A nanobody against the sulfur reduction protein DsrE

Our starting design is a 123-residue nanobody that sits with all three of its binding loops, the CDRs, against a patch of helix and loop on its target, the sulfur reduction protein DsrE from Burkholderiales. Every structure and binding outcome here is computed, and none is measured.

Here is the target: MKKTVIIQLWQASTQAPQLAATPFFFAAAAAAMDMDVEIHALGASVELFIQDNPARHQTIPPMNRRLSDFIDDAIRAGAKIHACSTAMRDRQLVKEDMIAEFGEIIGMVTMLDRATGDGVTVMTF

And here is the starting binder: EVQLVESGGGLVQPGGSLRLSCAASGFSIGGPQRIGWVRRAPGKGEELVARIQPAYGITYYADSVKGRFTISADISKNTAYLQMNSLRVEDTAVYYCARTDYDYDTGTDTVIWGQGTLVTVSS

Folding the sequences together gives this model.
């Protein structure tokens, strides 16, 4: 049976870069353990995935890696990125503004449906 | 009331430069709204020339103007600028400053227009 991990991004944002790398570390590790991994961006966390946002490329001490490198590692490992429709609307963002690997814009009902599924574990950052 | 007031148009020779300004009132251009220029040339439809979303530094340029035009915003002056270099006769048009809001319910843009400014590129 293949486990599913949903990683919710709440406090992880470009304005709090110290908080932002860890969830992608977990996502990459879960994918390496052959889990289905979904990352759900809420609120300001959607800004992590804006293609032309230079804040994505901040260096994160002490590792001295860019935040975008952590994101790219998680995506390369197989994590899928989805974003809250309200967060996108409030920011006047459309899918074309986001990185090429960006997945779906989904609403609260869909997020809750996925989060409450059998075999699903949710971690919120 | 939201308003956009353009300036900077005029007559210029090919190869010349102009800078268009769009002073906004009734909202902050530092917010999430997109602001840019749409041009209408004689006998042609509307073309989105350039657009900026200053909150995130997102810019768009039409292929016809890439490398020649630069859009920018000065949040402290609540003003967007279009620097137009290496102007060509085919750039002749009325240029409208526009604020666009994407309406997720209809899937269409809602646009607030400025008054338009004429740019004529001619010998």
């Amino acid at each position: 049976m293949k486990k599913t991990v949903i990683i919710q991004l709440w406090q992880a944002s470009t304005q709090a870069p110290q908080l932002a790398a860890t969830p992608f570390f977990f996502a990459a590790a879960a994918a390496a353990m052959d889990m289905d991994v979904e990352i759900h961006a809420l609120g300001a966390s959607v800004e992590l995935f804006i293609q032309d946002n230079p804040a994505r490329h901040q260096t994160i001490p002490p590792m001295n890696r860019r935040l975008s490198d952590f994101i790219d590692d998680a995506i390369r490992a197989g994590a899928k990125i989805h974003a809250c429709s309200t967060a996108m609307r409030d920011r006047q963002l459309v899918k074309e503004d986001m990185i090429a690997e960006f997945g779906e814009i989904i609403g609260m009902v869909t997020m809750l449906d996925r989060a409450t599924g059998d075999g699903v574990t949710v971690m919120t950052f | 009331e939201v308003q956009l007031v353009e300036s900077g148009g005029g007559l210029v020779q090919p190869g010349g430069s102009l800078r268009l300004s769009c002073a906004a009132s009734g909202f902050s251009i530092g917010g999430p709204q997109r602001i840019g220029w749409v041009r209408r040339a004689p006998g042609k439809g509307e073309e989105l020339v350039a657009r900026i979303q200053p909150a995130y530094g997102i810019t768009y340029y039409a292929d016809s103007v890439k490398g020649r035009f630069t859009i920018s915003a000065d949040i402290s002056k609540n003003t967007a600028y279009l620097q137009m270099n290496s102007l060509r006769v085919e750039d002749t048009a009325v240029y409208y400053c526009a604020r666009t809001d994407y309406d997720y319910d209809t899937g269409t843009d809602t646009v607030i227009w400025g008054q338009g400014t004429l740019v004529t590129v001619s010998s």

Residues are numbered sequentially along each chain, with no antibody scheme. In CDR1, Pro32 rests against the target's Arg91 and Gln92. In CDR2, Gln53 hydrogen-bonds to the backbone of those same residues, Tyr56 lies against the target's Glu47, Ile50, Arg91 and Leu93, and Ile58 meets the target's Ile50 and Asp97. In CDR3, Tyr102 makes a backbone hydrogen bond to the target's Gln92 and leans on its Val94, while Tyr104 hydrogen-bonds to the target backbone at Met88 and Leu93 and lies along Arg89.

Each step is made on the best design so far, which we call the baseline, and is compared with it.

Adding Tyr56Ser and Tyr104Val to the binder should make binding far weaker. Serine lacks the ring that lies against the target's Ile50 and Leu93, and valine has no hydroxyl to offer the target backbone. The model cannot place this binder reliably, so we have no new contacts to read and cannot divide the blame. The baseline stays.

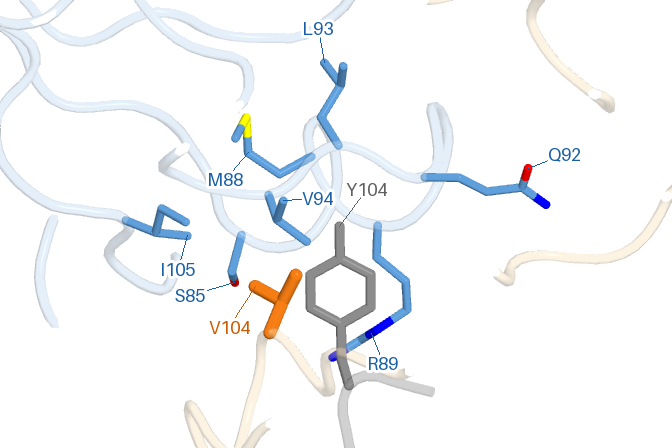
Tyr104Val, with the old side chain in gray, the new one in orange, and target residues including Met88, Arg89 and Leu93 in blue. Only one of the repeated predictions is pictured each time, with dashes for its possible hydrogen bonds; the text follows the consensus of the predictions, so the two can differ.

As far as predicted binding goes, Tyr56Phe is about neutral. Phenylalanine is tyrosine without the hydroxyl, and it keeps the same target neighbours, which suggests that the ring does most of the work. Nearby, the binder's Gln53 loses its hydrogen bond to the target's Gln92 at little apparent cost. We keep tyrosine.

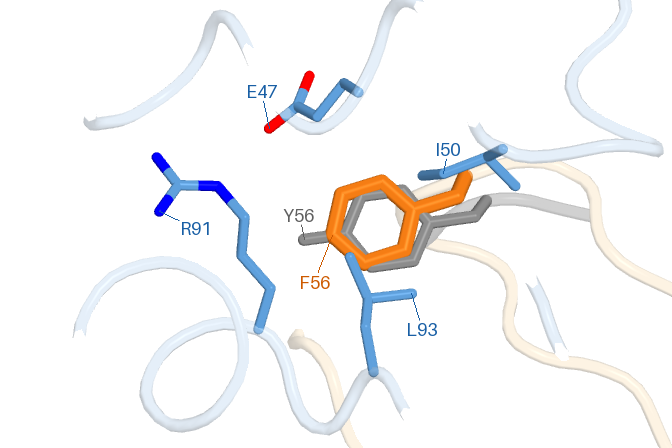
Tyr56Phe among the target's Glu47, Ile50, Arg91 and Leu93.

The model says that Ala55Lys together with Asp101Ile strengthens the interface. Their own contacts do not explain why: binder position 55 has no lasting contact before or after, and position 101 only grazes the target's Gln92 either way. Elsewhere, the binder's Tyr56 gains a hydrogen bond to the target's Glu47, while its partner in CDR2, Gln53, loses the one to Gln92. The benefit may be indirect, and we cannot credit either change alone. Both go into the baseline.

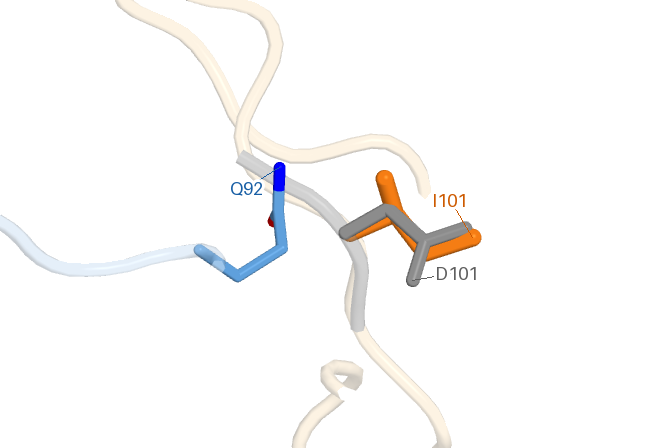
Asp101Ile beside the target's Gln92.

The binder bearing Tyr104Glu is predicted to engage the target far less tightly than the baseline does. The tyrosine bonds to the target backbone at Met88 and Leu93 and, in this baseline, touches Arg89, Gln92 and Val94. Glutamate keeps only Arg89, with which it forms a salt bridge. Apparently that charge pair cannot repay the loss of a broad ring and its hydrogen bonds, so tyrosine stays.

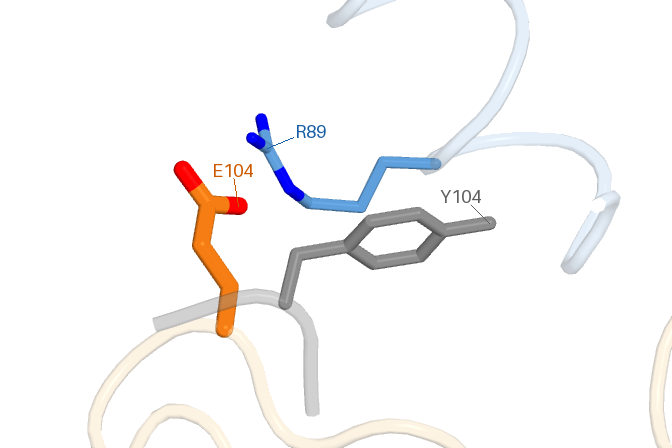
Tyr104Glu beside the target's Arg89, with the old binder laid onto the new pose.

With Tyr56Phe and Tyr102Arg, interaction with the target is expected to be largely unaffected. Phenylalanine gives up the hydrogen bond to the target's Glu47 but keeps the ring contacts. Arginine loses touch with the target's Val94 but keeps the backbone hydrogen bond to Gln92, the kind of bond that needs no particular side chain. Neither lost contact seems essential, and the baseline is unchanged.

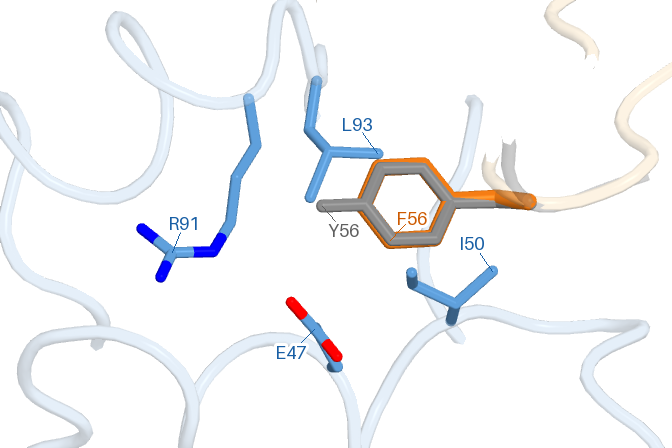
Tyr56Phe with the target's Glu47, Ile50, Arg91 and Leu93 around it.

We turn to Pro32Asp, and the computed verdict is that it makes little difference. Aspartate rests against the target's Arg91 and Gln92, as proline does. You might expect an acid to pair with that arginine, but no salt bridge appears. We keep proline.

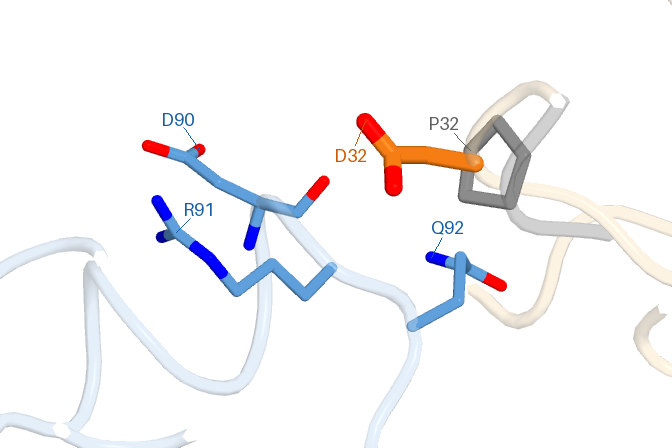
Pro32Asp near the target's Asp90, Arg91 and Gln92.

Putting Tyr56Pro and Tyr102Met into the binder should weaken binding greatly, and no dependable bound arrangement emerges. Proline removes the aromatic ring that meets the target's Ile50 and Leu93, and it also constrains the backbone. Methionine replaces the ring beside the target's Val94. Since binder position 102 has already accepted arginine, proline is the likelier culprit, though this step does not isolate it. We take neither.

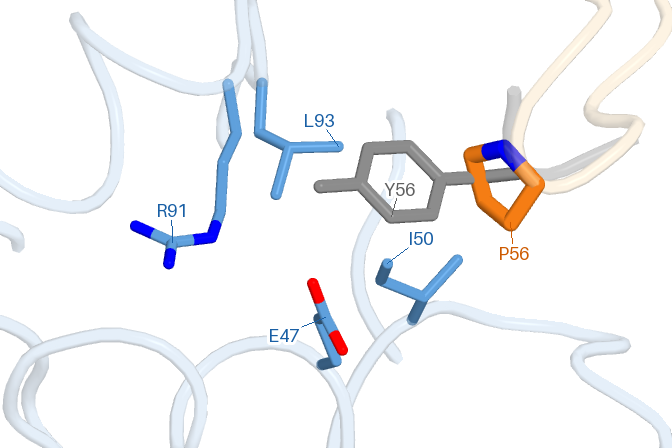
Tyr56Pro laid onto the earlier design's pose, near the target's Glu47, Ile50, Arg91 and Leu93.

For binding the target, the pair Tyr56Ser and Asp105Trp is predicted to be strongly detrimental. In the baseline, the binder's Asp105 in CDR3 forms a salt bridge with the target's Arg89, which a bulky, neutral tryptophan cannot do. Serine again strips the ring from binder position 56. Either loss could matter, and the modelled complex is too uncertain to tell us more. The baseline stands.

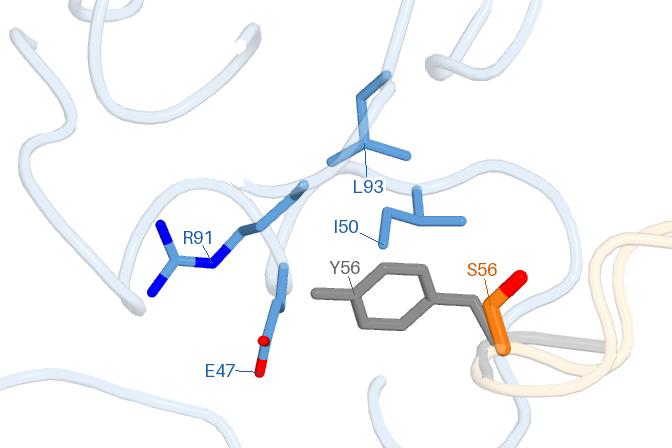
Tyr56Ser laid onto the earlier design's pose, among the target's Glu47, Ile50, Arg91 and Leu93.

According to the model, Tyr56Glu with Ile101Phe severely weakens the interface, leaving no trustworthy placement for the binder. Glutamate would bring a negative charge close to the target's Glu47 and its nonpolar Ile50 and Leu93, which looks like a poor match. Phenylalanine adds bulk where isoleucine only brushes the target's Gln92, and its share of the damage is unknown. Both are set aside.

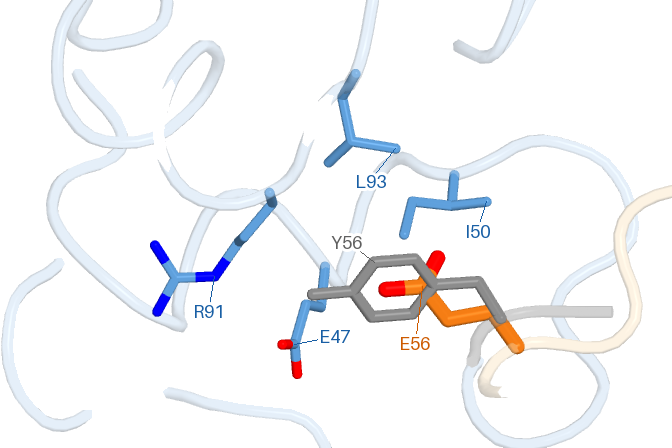
Tyr56Glu laid onto the earlier design's pose, with the target's Glu47, Ile50, Arg91 and Leu93.

The binder bearing Ile101Thr is expected to engage the target about as tightly as the baseline does. Threonine, like isoleucine, hardly reaches the target's Gln92, so this position does not seem to need a large nonpolar group. The binder's Tyr56 picks up a hydrogen bond to the target's Arg91 with no clear benefit. The baseline keeps isoleucine.

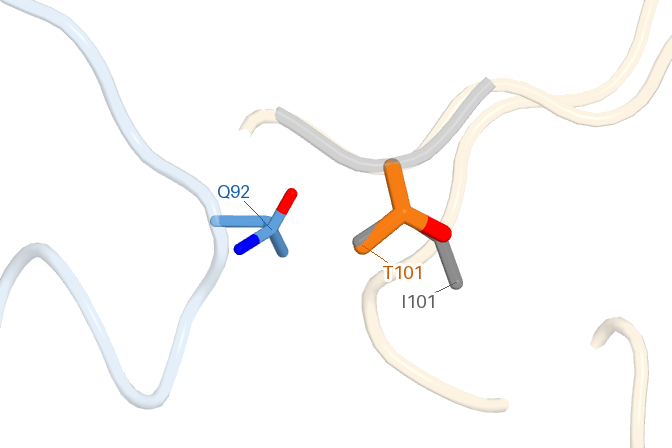
Ile101Thr next to the target's Gln92.

In the variant with Gln53Phe and Ile101Glu, interaction with the target is predicted to be favoured. Binder position 53 trades its hydrogen bond to the backbone of the target's Arg91 for a ring lying against Gln92, and the binder's Pro32 loses contact with Arg91. Glutamate at 101 still only skims the target's Gln92. The new ring contact is a plausible source of the gain, but the changes come together, so we cannot be sure. Both are carried forward.

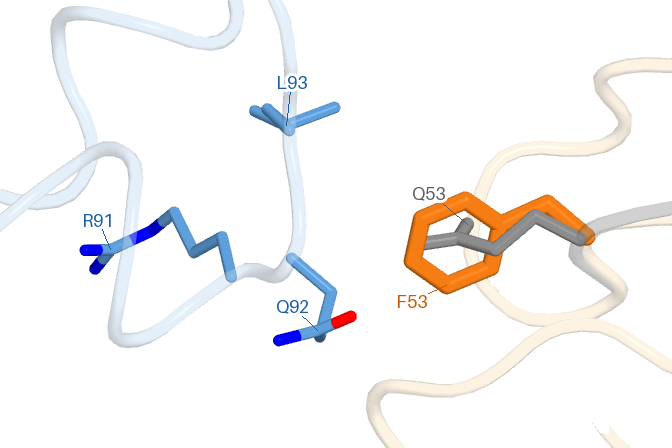
Gln53Phe beside the target's Arg91, Gln92 and Leu93.

For Tyr56Met, the computed verdict is strongly detrimental, and the binder finds no convincing position on the target. Methionine is nonpolar and fairly long, but it is flexible and has no flat face to lay against the target's Glu47, Ile50, Arg91 and Leu93. It seems that being hydrophobic is not enough here. Tyrosine remains.

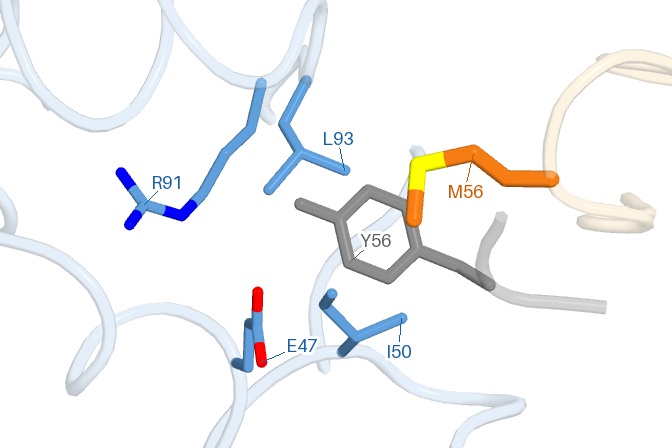
Tyr56Met among the target's Glu47, Ile50, Arg91 and Leu93.

Introducing Phe53Asp should make binding much weaker. The ring against the target's Gln92 is gone, and we get no reliable complex to inspect. Aspartate is short and charged, and it cannot donate a hydrogen bond to a backbone carbonyl as glutamine can, so it probably offers neither of the contacts we have seen from this position. The step is not kept.

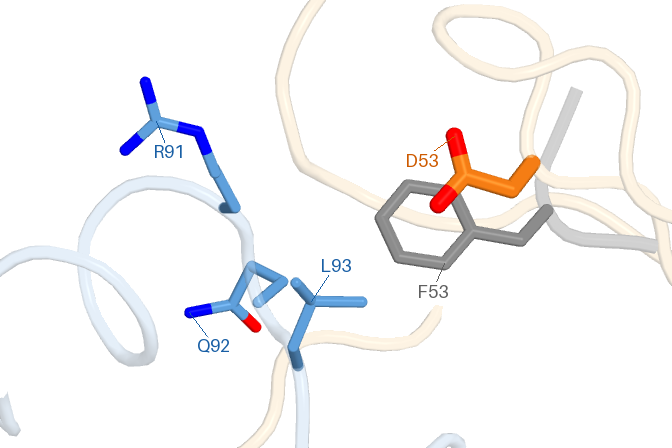
Phe53Asp near the target's Arg91, Gln92 and Leu93.

As far as modelled binding goes, Tyr56Ile is highly detrimental, with the binder's placement again unresolved. Isoleucine might seem a natural partner for the target's Ile50 and Leu93, but its short, branched side chain probably cannot span the surface that the ring covers, from Glu47 across to Arg91. The baseline holds.

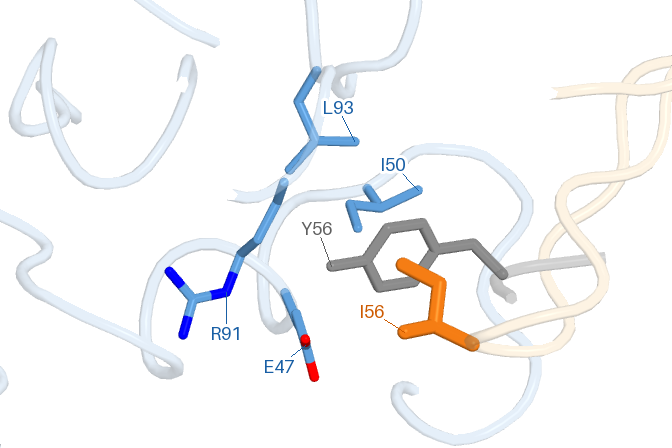
Tyr56Ile with the target's Glu47, Ile50, Arg91 and Leu93.

The model says that Arg34Tyr with Tyr56Phe greatly weakens the interface, and it cannot settle on a bound structure. In the baseline, the binder's Arg34 in CDR1 hydrogen-bonds to the backbone of the target's Gln92 and forms a salt bridge with its Asp97. Tyrosine has no positive charge for that pairing. Because Tyr56Phe is tolerated in earlier steps, losing the arginine is the likely cause, although those steps use different baselines. We keep neither change.

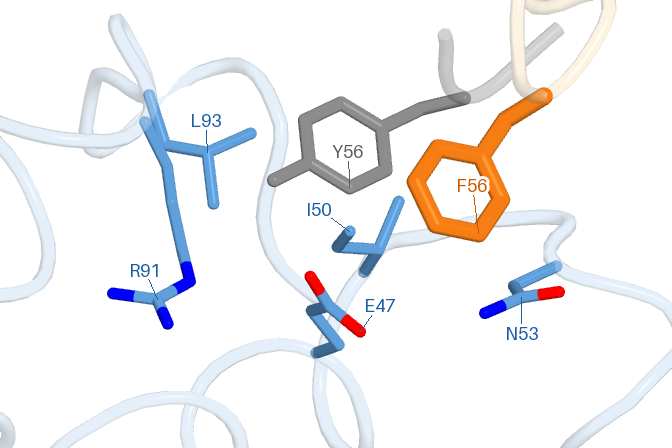
Tyr56Phe laid onto the earlier design's pose, near target residues including Glu47, Ile50, Arg91 and Leu93.

The binder bearing Phe53His is predicted to engage the target more tightly than the baseline does. Where phenylalanine lies against the target's Gln92, histidine restores the hydrogen bond to the backbone of its Arg91, and the binder's Pro32 regains contact with that arginine. Histidine combines a flat ring with a hydrogen-bond donor, which may be why it suits this spot. The change comes alone, so it earns the credit, and it joins the baseline.

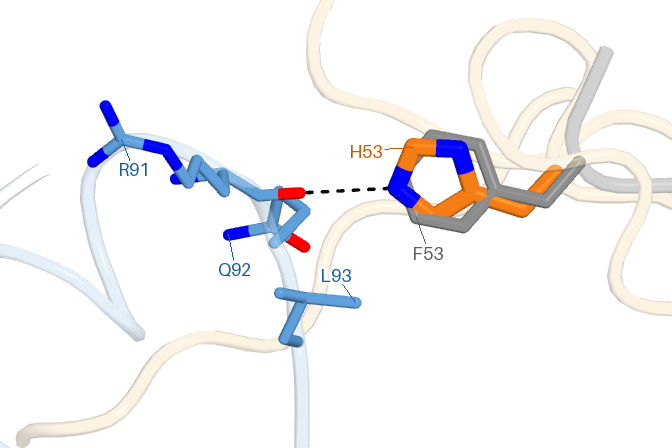
Phe53His beside the target's Arg91, Gln92 and Leu93.

That gives us the best design of the series: EVQLVESGGGLVQPGGSLRLSCAASGFSIGGPQRIGWVRRAPGKGEELVARIHPKYGITYYADSVKGRFTISADISKNTAYLQMNSLRVEDTAVYYCARTEYDYDTGTDTVIWGQGTLVTVSS

It differs from the start by Gln53His, Ala55Lys and Asp101Glu. Its predicted binding is far better than that of the starting design, though confidence in the modelled interface is only moderate.

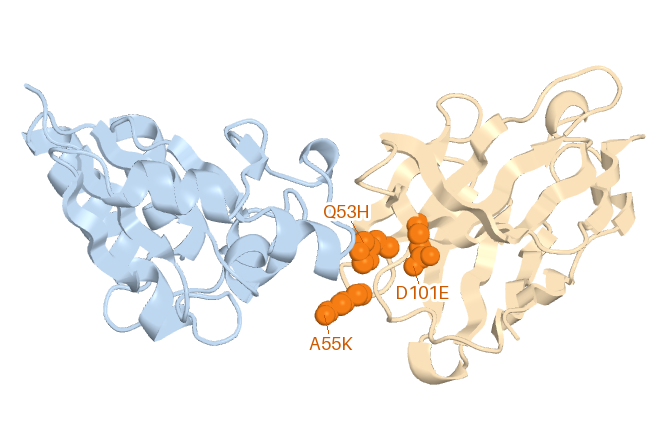
The whole final complex, with the target in pale blue, the binder in pale orange, and the side chains that differ from the start as orange spheres.

So what does this target want from a binder? The predictions favour hydrogen bonds to the target backbone between Met88 and Leu93, supported by aromatic rings. Binder position 56 needs a ring against the target's Glu47, Ile50, Arg91 and Leu93, with tyrosine and phenylalanine doing about equally well. Binder position 104 favours tyrosine, which offers both a broad surface and a hydroxyl, and position 53 does best with histidine. The binder's Arg34 and Asp105 pair with the target's Asp97 and Arg89 respectively and look worth keeping, though neither is changed on its own.

There appears to be more freedom at binder positions 32, 101 and 102, and Lys55 comes along without a steady contact of its own. What the predictions warn against is a non-aromatic side chain at binder position 56, even a hydrophobic one, an aspartate at 53, or a glutamate at 104, even though it gains a salt bridge.